The binder in this exercise covers a mixed surface on a PIN domain-containing protein from a Flavobacteriales bacterium. Helices supply hydrophobic and aromatic side chains, and charged residues lie among them and in the neighboring loops. The binder is an antibody Fv. Every structure and outcome here is computed, with binding judged from predicted complexes rather than measured.

Target sequence: MKLLLDTHVLLWFQAGDQALPKAAEQAIRSEANEAFVSMVSFWEIGLKHSIGKLPLRKPLDVFLSTITEAAFQILPLDIPHIVASSALPLHHRDPFDRMLIGQAKHEGMHLITVDAQFRAYDVPLIGL

Starting Fv: VH: QVQLVESGPGLVQPSQSLSITCTVSGFTSTEYADHWVRQSPGKGLEWLGVIFYNDEKRYNAAFISRLSITKDNSKSQVFFKMNSLQPNDTAVYYCDRHDVVNDEDNYWGQGTLVTVSA VL: DVLMTQSPLSLPVSLGDQASISCRSSQTFPEILAFLALEWYLQKPGQSPKLLIYKLSNRAYGVPDRFSGSGSGTDFTLKISRVEAEDLGVYYCFQSLKFPPTFGGGTKLEIK

Computed backbone of the complex, before any changes:
Amino acid sequence: MKLLLDTHVLLWFQAGDQALPKAAEQAIRSEANEAFVSMVSFWEIGLKHSIGKLPLRKPLDVFLSTITEAAFQILPLDIPHIVASSALPLHHRDPFDRMLIGQAKHEGMHLITVDAQFRAYDVPLIGL
Amino acid sequence: QVQLVESGPGLVQPSQSLSITCTVSGFTSTEYADHWVRQSPGKGLEWLGVIFYNDEKRYNAAFISRLSITKDNSKSQVFFKMNSLQPNDTAVYYCDRHDVVNDEDNYWGQGTLVTVSA
Amino acid sequence: DVLMTQSPLSLPVSLGDQASISCRSSQTFPEILAFLALEWYLQKPGQSPKLLIYKLSNRAYGVPDRFSGSGSGTDFTLKISRVEAEDLGVYYCFQSLKFPPTFGGGTKLEIK
């Protein structure tokens, strides 16, 4: 399966945090799956860091490079992702979440998330 | 379930120091921020400072000269100290833990009233 | 510091009414940054504040869908479509976009 991590799941996985459900962790680690991280999540991390809401143990550029050097594939943002996101129902307005949903729908991916608000969208979910 | 409990002195004499302990239980995430907020009649809610899981600290400039926030992870405790209290420091003092990853996870203690006698 | 100015200070309602609470910031928040850091709290008498809305418009766990948050720029709004007795208390907006984080002055939702 192609898996797209939401930003929370990415951060928990990188930290080895117990908040990450075992089913989500197992799916990400499985060799049967292709785990993707979106540039949208990198942008969200950068913005949260810049406003002081997300402290990091290392400089931002080092932290993000560590993710790019891991076994994740990096999903760039593309015009079809933006089109898919703009067509989503307005169940909530978080632009980062909406872009991730649009990307997953367009690319045929499962979203890995613990956020129950994602259930309102027509996209396969793992972690709930 | 997550609980935060503030423990403080209740009554403080002018120019003395205030020490409050926040004891946290039931919290499982490793990336968090512990905020301190006070509430006084007429002034509402005032943010005082924060200590993060990685020991990074930030203080409101209005209090920075007299405020110290520390923690003991082995006891799941956060310590708030403020020097040189005056009657206008009378307030309910709260600790408030935010999960820095999951923005929905925001937990407040019940608060502790601190009265600075006139 | 970013000043968060709430209006009205007191909002008397009948049960079942719609209610709208305004919060205005002293600095402009671009919409994308407001989604990171704009929150609403409800404080009932004798209780600590409780998170109601996070990321501008997301309802916290257990918050009914009659609550909705919105806004951009300097103007942010909390709406309650049908007020119930459990909704009474003081509402605070909160920004953590610009240091230091600041609360609004509060809006008391009360019975006429």

The prefixes H: and L: mark the antibody's heavy and light chains, each numbered sequentially rather than by an antibody scheme. Residues without a prefix, such as the histidine H8, belong to the target.

In the starting model, CDR-H1 lies beside D17, CDR-H2 rests against P55 and R57, and CDR-H3 reaches H8, L11, W12, K48 and K53. The light chain covers L47, I51, P95 and F96 and forms salt bridges with E44 and D94. In each round, a script mutates the parent sequence, meaning the best design so far, and the result is compared with that parent.

## Round 1: H:Y53H

H:Y53H, in CDR-H2, is predicted to be tolerated, with no real change in binding. The tyrosine hydrogen-bonds to the backbone of P55 and lies against P55 and R57, whereas the smaller histidine only grazes them. Elsewhere, H:E31 is no longer close to the like-charged D17, which may offset the loss. The parent sequence stays as it is.

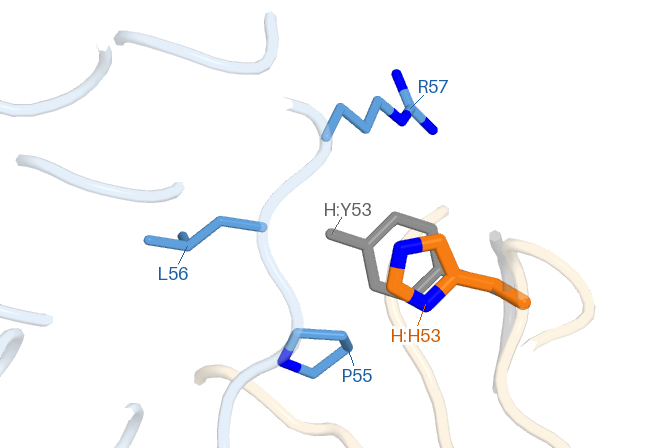
H:Y53H near P55, L56 and R57, with the old side chain in gray, the new one in orange and target residues in blue. Only one of the repeated predictions is pictured each time, with dashes for its possible hydrogen bonds; the text follows the consensus of the predictions, so the two can differ.

## Round 2: H:Y53N and H:R58A

With H:Y53N and H:R58A together, the modelled interaction gets weaker. The variant cannot be placed reliably on the target, so its contacts are unknown. H:R58 only brushes I51 and G52 in the parent, making loss of the tyrosine ring the likelier cause, though the pair does not separate the two effects. Neither mutation is kept.

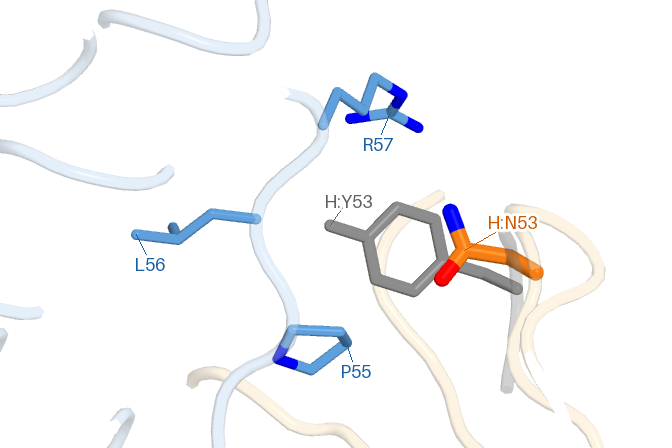
H:Y53N shown with target residues P55, L56 and R57.

## Round 3: H:E31F

The CDR-H1 mutation H:E31F is predicted to be advantageous. The glutamate holds a negative charge close to D17, while the phenylalanine settles against L11, W12 and A15. Trading a likely repulsion for hydrophobic contact plausibly explains the gain, even though the backbone hydrogen bond from L:L36 to K53 is lost. This variant becomes the parent sequence.

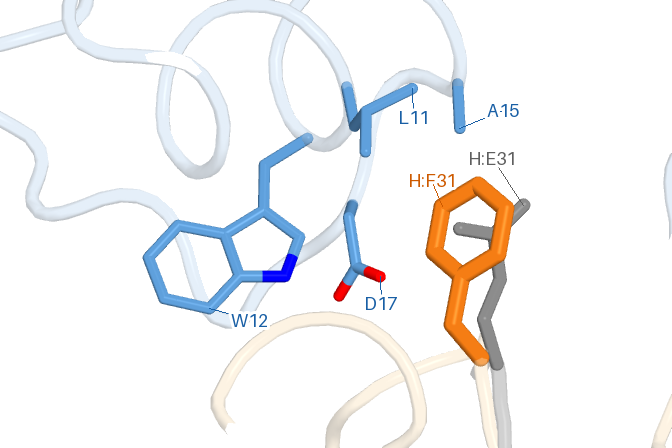
H:E31F beside L11, W12, A15 and D17.

## Round 4: H:Y53L

The calculation disfavors H:Y53L. Leucine gives up the hydrogen bond and packing at P55 and keeps only a faint contact with R57. H:N54 also loses R57, and hydrogen bonds from L:Y54 to Q117 and from L:S96 to K53 disappear. Since histidine is tolerated here, a flat ring with a polar group may suit this loop better than hydrophobicity alone. The tyrosine stays.

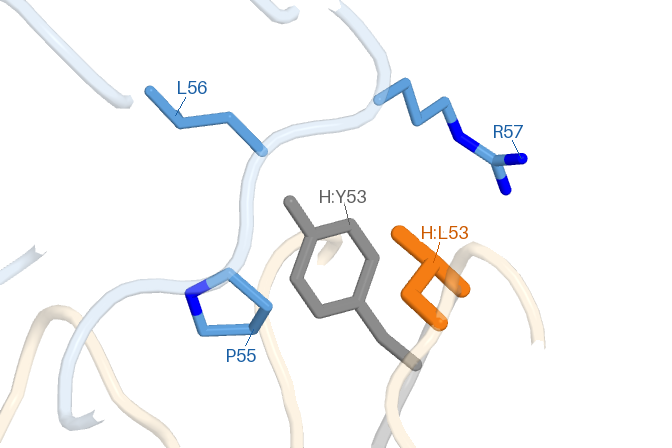
H:Y53L with the target loop residues P55, L56 and R57.

## Round 5: H:V100Y and H:V101Q

A variant carrying H:V100Y and H:V101Q in CDR-H3 is predicted to bind far more weakly. In the parent, H:V100 lightly touches K48, K53 and L54, while H:V101 nestles against H8, L11 and W12 and hydrogen-bonds to H8 through its backbone. The variant yields no dependable binding geometry. Added bulk at the first position or polarity at the second could be responsible, and both are discarded.

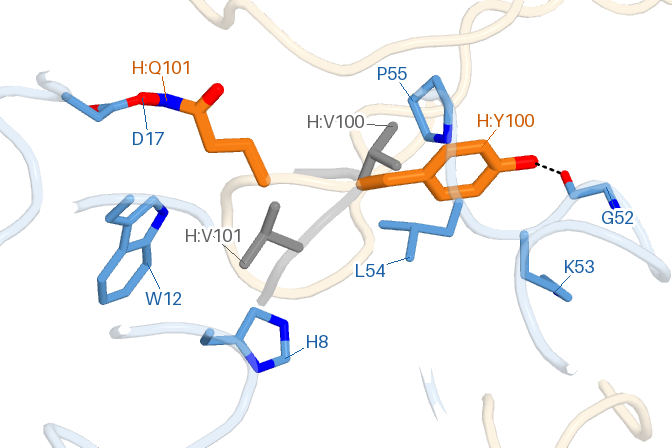
H:V100Y and H:V101Q with H8, W12, K53, L54 and P55.

## Round 6: H:T28S, H:F31L and H:D99S

The combination of H:T28S, H:F31L and H:D99S is favored by the calculation. H:S28 skims D17, Q18 and A19 just as the threonine does. H:L31 keeps only A15 of the phenylalanine's partners, and H:S99 loses the aspartate's marginal contact with W12.

The gains appear further along CDR-H3: H:V101 adds a backbone hydrogen bond to K48, H:N102 meets H8, and H:D103 forms a salt bridge with K53. Meanwhile, H:T30 loses packing against D17 and L:S96 loses its bond to K53. The loop may be seated better, but no single mutation can be credited. All three enter the parent sequence.

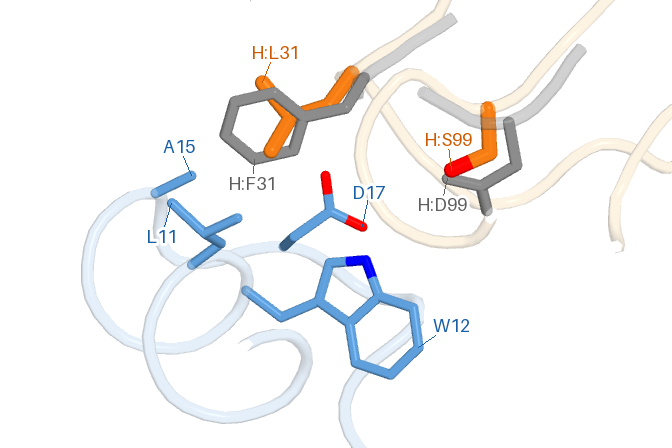
H:F31L and H:D99S near L11, W12, A15 and D17.

## Round 7: H:E56D and H:V101M

Pairing H:E56D with H:V101M is predicted to be severely damaging. In CDR-H2, H:D56 makes fuller contact with P55 than the glutamate does, and H:N54 joins it. Methionine retains H8 and L11 and reaches L54, but loses W12 and both of the valine's backbone hydrogen bonds, to H8 and K48. The bond from H:V100 to K48 and a salt bridge from L:E39 to K53 also vanish. The longer side chain probably displaces CDR-H3, although it is not tested alone. The parent is retained.

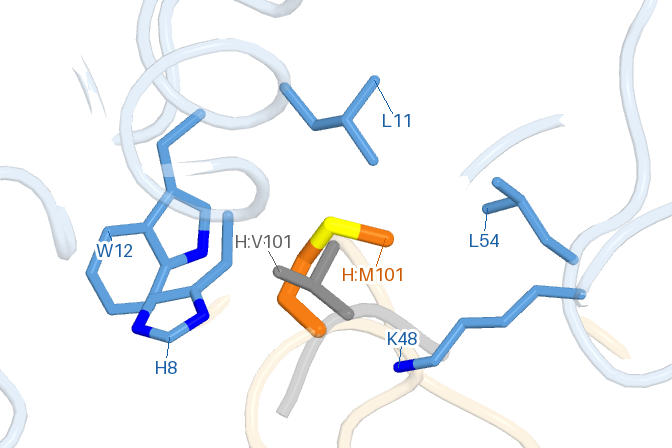
H:V101M among H8, L11, W12, K48 and L54.

## Round 8: H:L31P and L:S96T

The modelled interaction becomes much weaker with H:L31P and L:S96T. In the parent, H:L31 contacts A15, and L:S96 in CDR-L3 sits at the edge of I51 and K53. The variant's placement is too uncertain to read contacts from. Proline restricts the backbone and might distort CDR-H1, but the branched threonine could also contribute. Both are dropped.

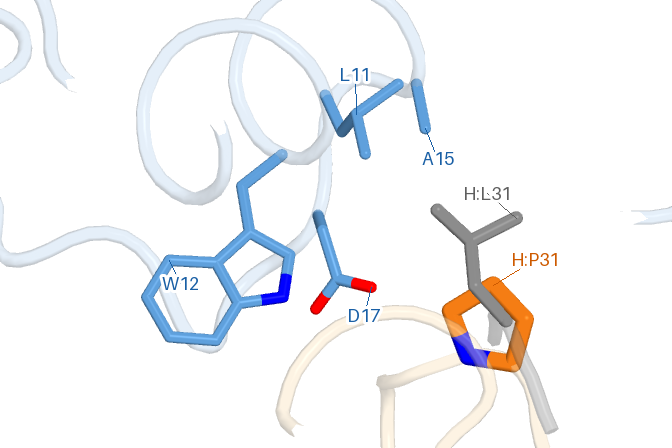
H:L31P shown with L11, W12, A15 and D17.

## Round 9: H:V101H

On its own, H:V101H is strongly disfavored by the calculation. Histidine keeps the backbone hydrogen bond to H8 and contact with H8 and W12, but loses L11 and the bond to K48. The damage spreads: H:V100 loses its bond to K48, L:I32 leaves F96, and L:E39 no longer pairs with K53. This single mutation suggests that the site needs a compact, nonpolar side chain for the loop's backbone to reach K48. Valine remains.

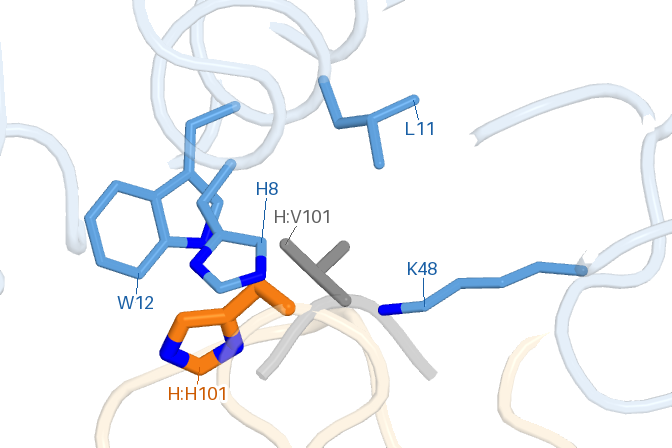
H:V101H beside H8, L11, W12 and K48.

## Round 10: H:S29T, H:L31R and H:V101N

The triple mutant H:S29T, H:L31R and H:V101N is predicted to bind much more weakly. It alters the serine that hydrogen-bonds to D17, the leucine against A15 and the valine against H8, L11 and W12. No trustworthy arrangement of the complex emerges. Placing a charged and a polar side chain at hydrophobic sites is a reasonable explanation, though their shares are unknown. None is carried forward.

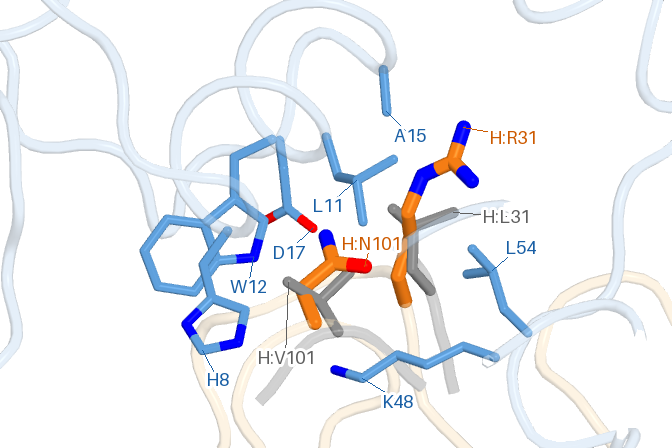
H:V101N and H:L31R with H8, L11, W12, A15, D17 and K48.

## Round 11: H:H98Q and L:P101H

With H:H98Q in CDR-H3 and L:P101H in CDR-L3, the Fv is predicted to bind more tightly. Neither position contacts the target consistently, before or after. Elsewhere, L:S96 regains its hydrogen bond to K53 while H:D103 loses its salt bridge to that lysine. These contacts do not explain the improvement, which may come indirectly from loop shape. Both mutations join the parent sequence.

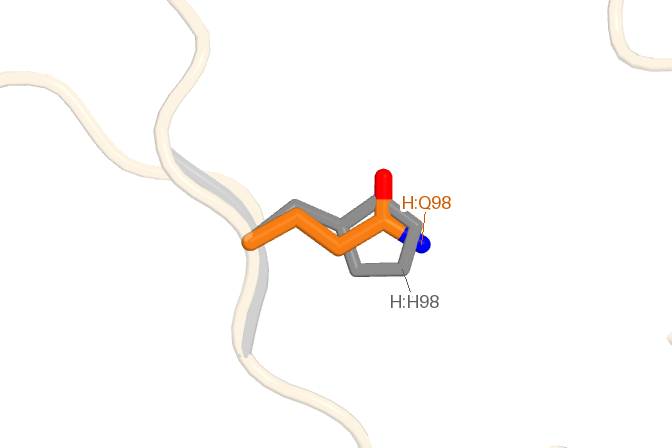
H:H98Q, with no target residue near enough to be drawn.

## Round 12: H:L31F and H:V100Y

H:L31F combined with H:V100Y is predicted to be highly damaging. Yet both side chains touch more of the target. Phenylalanine adds L11 and L54 to A15, and tyrosine adds K53 and P55 to L54 while keeping the backbone bond to K48. However, H:N54 loses its hydrogen bond to the backbone of L56, and L:K55 comes close to the like-charged K48.

Phenylalanine is favored in round 3, so suspicion falls on the tyrosine, or on crowding between two rings that both reach L54. More contact need not mean a better fit. The parent sequence is unchanged.

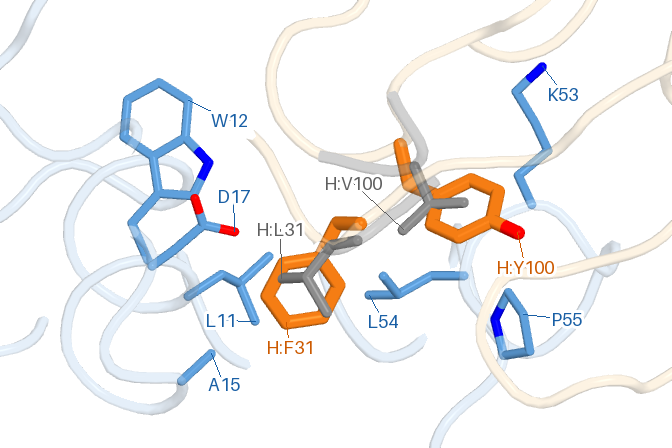
H:L31F and H:V100Y with L11, W12, A15, K53, L54 and P55.

## Round 13: H:S29T and H:Y53A

Introducing H:S29T and H:Y53A weakens the modelled interaction. Threonine preserves the serine's hydrogen bond to D17, as its hydroxyl allows. Alanine loses the tyrosine's hold on P55 and R57, and H:N54 no longer bonds to the backbone of L56. The contacts point to the missing ring, in line with the earlier substitutions there. Neither mutation is adopted.

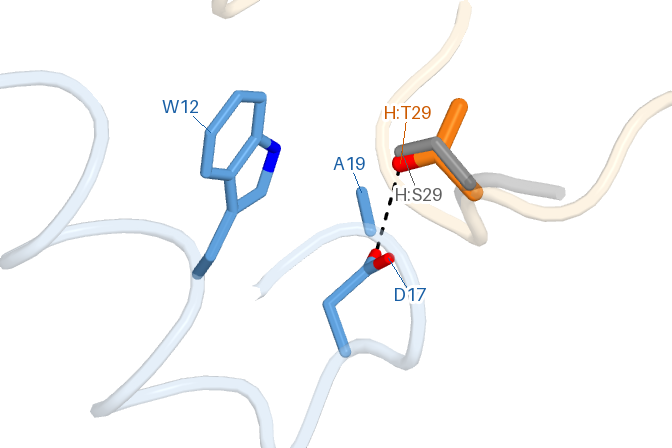
H:S29T near W12, D17 and A19.

## Round 14: H:S28D, H:D103Y and L:F99Y

The set H:S28D, H:D103Y and L:F99Y is disfavored by the calculation. H:D28 remains on the fringe of D17, Q18 and A19, and L:Y99 brushes G52 but no longer I51. The clearest change is at H:103, where tyrosine lies against K48 and K53 but cannot replace the aspartate's salt bridge to K48. H:V100 and H:V101 both lose their backbone bonds to K48, and L:K55 ends up near that lysine. The aspartate may therefore hold K48 in position for the loop. The parent stands.

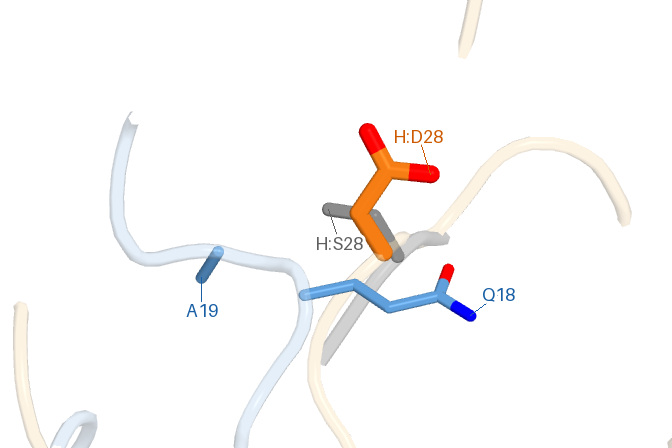
H:S28D beside Q18 and A19.

## Round 15: H:S29R, H:D103T and L:S96R

Weaker binding is predicted for H:S29R, H:D103T and L:S96R together. H:R29 exchanges the hydrogen bond to D17 for contact with A19, and L:R96 bonds to K53 through its backbone. H:T103 makes no lasting contact, so the K48 salt bridge is gone. Again, H:V100 and H:V101 lose their bonds to K48, and H:V100 also leaves L54.

New contacts from L:I32 to W43 and from L:F99 and L:H101 to K53 apparently do not compensate. The repeated pattern supports a role for H:D103 without isolating it. These mutations are set aside.

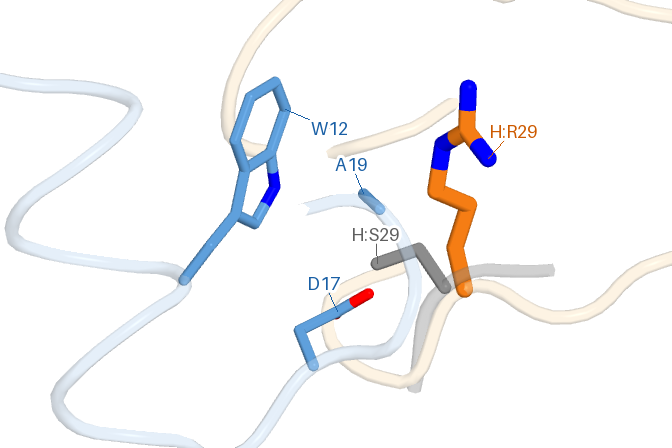
H:S29R with W12, D17 and A19.

## Round 16: H:F52N and L:N58Q

H:F52N with L:N58Q is predicted to be tolerated, leaving binding about the same. In CDR-H2, asparagine still rests against P55 as the phenylalanine does, and H:V100 now contacts that proline too. In CDR-L2, the longer L:Q58 lightly reaches H92, R93 and D94 as well as Q117. A ring at H:52 seems dispensable in this pairing, but with no clear gain the parent sequence is kept.

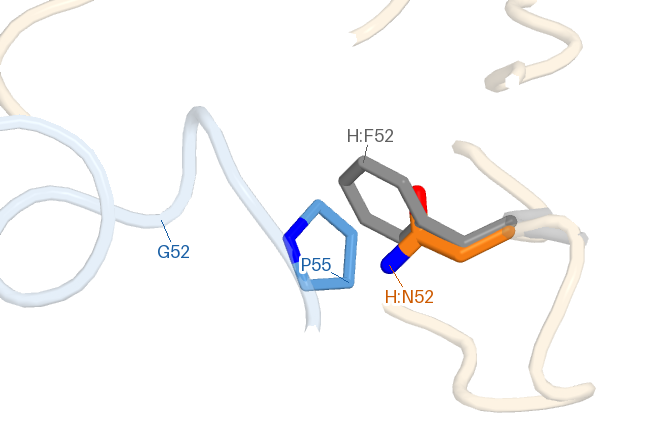
H:F52N next to G52 and P55.

## What the predictions favor

The best design is the one from round 11, which is predicted to bind far more tightly than the start and has a confidently modelled interface. Its net mutations are H:T28S, H:E31L, H:H98Q, H:D99S and L:P101H.

Final Fv: VH: QVQLVESGPGLVQPSQSLSITCTVSGFSSTLYADHWVRQSPGKGLEWLGVIFYNDEKRYNAAFISRLSITKDNSKSQVFFKMNSLQPNDTAVYYCDRQSVVNDEDNYWGQGTLVTVSA VL: DVLMTQSPLSLPVSLGDQASISCRSSQTFPEILAFLALEWYLQKPGQSPKLLIYKLSNRAYGVPDRFSGSGSGTDFTLKISRVEAEDLGVYYCFQSLKFPHTFGGGTKLEIK

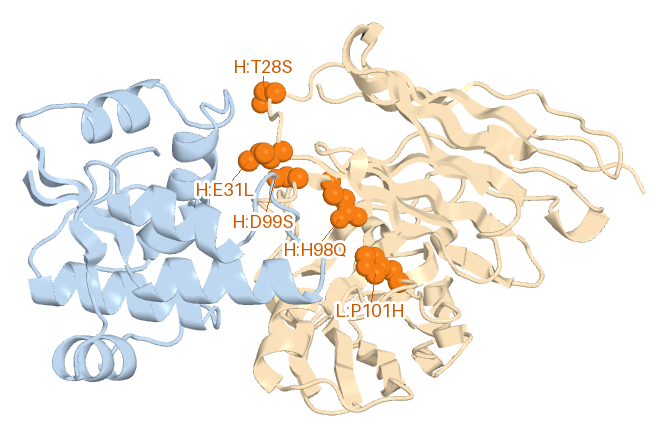
The whole final complex, with the target in pale blue, the binder in pale orange and side chains that differ from the start as orange spheres.

The predictions favor small hydrophobic residues at the center of CDR-H3. H:V101 fits against H8, L11 and W12, H:V100 meets L54, and both backbones hydrogen-bond to K48. Every variant replacing either valine with something larger or more polar is strongly disfavored, though only H:V101H is tested alone. An acidic residue at H:103 appears to complete the hold on K48.

In CDR-H1, the models prefer leucine or phenylalanine at H:31 against A15, with hydroxyl side chains at H:29 and H:30 for D17. Glutamate at H:31 is best avoided, and proline and arginine appear only in disfavored combinations. At H:53, the P55–R57 loop suits a polar aromatic ring, tyrosine or histidine, over leucine, asparagine or alanine.

The light chain supplies hydrophobic cover through L:I32, L:F35, L:L36 and L:L97 over L47, I51, P95 and F96, while L:K55 pairs with E44 and D94. These positions are never mutated, so their preferences are untested. Overall, the calculation favors keeping the hydrogen bonds and salt bridge around K48 and avoiding bulk that adds contact at their expense.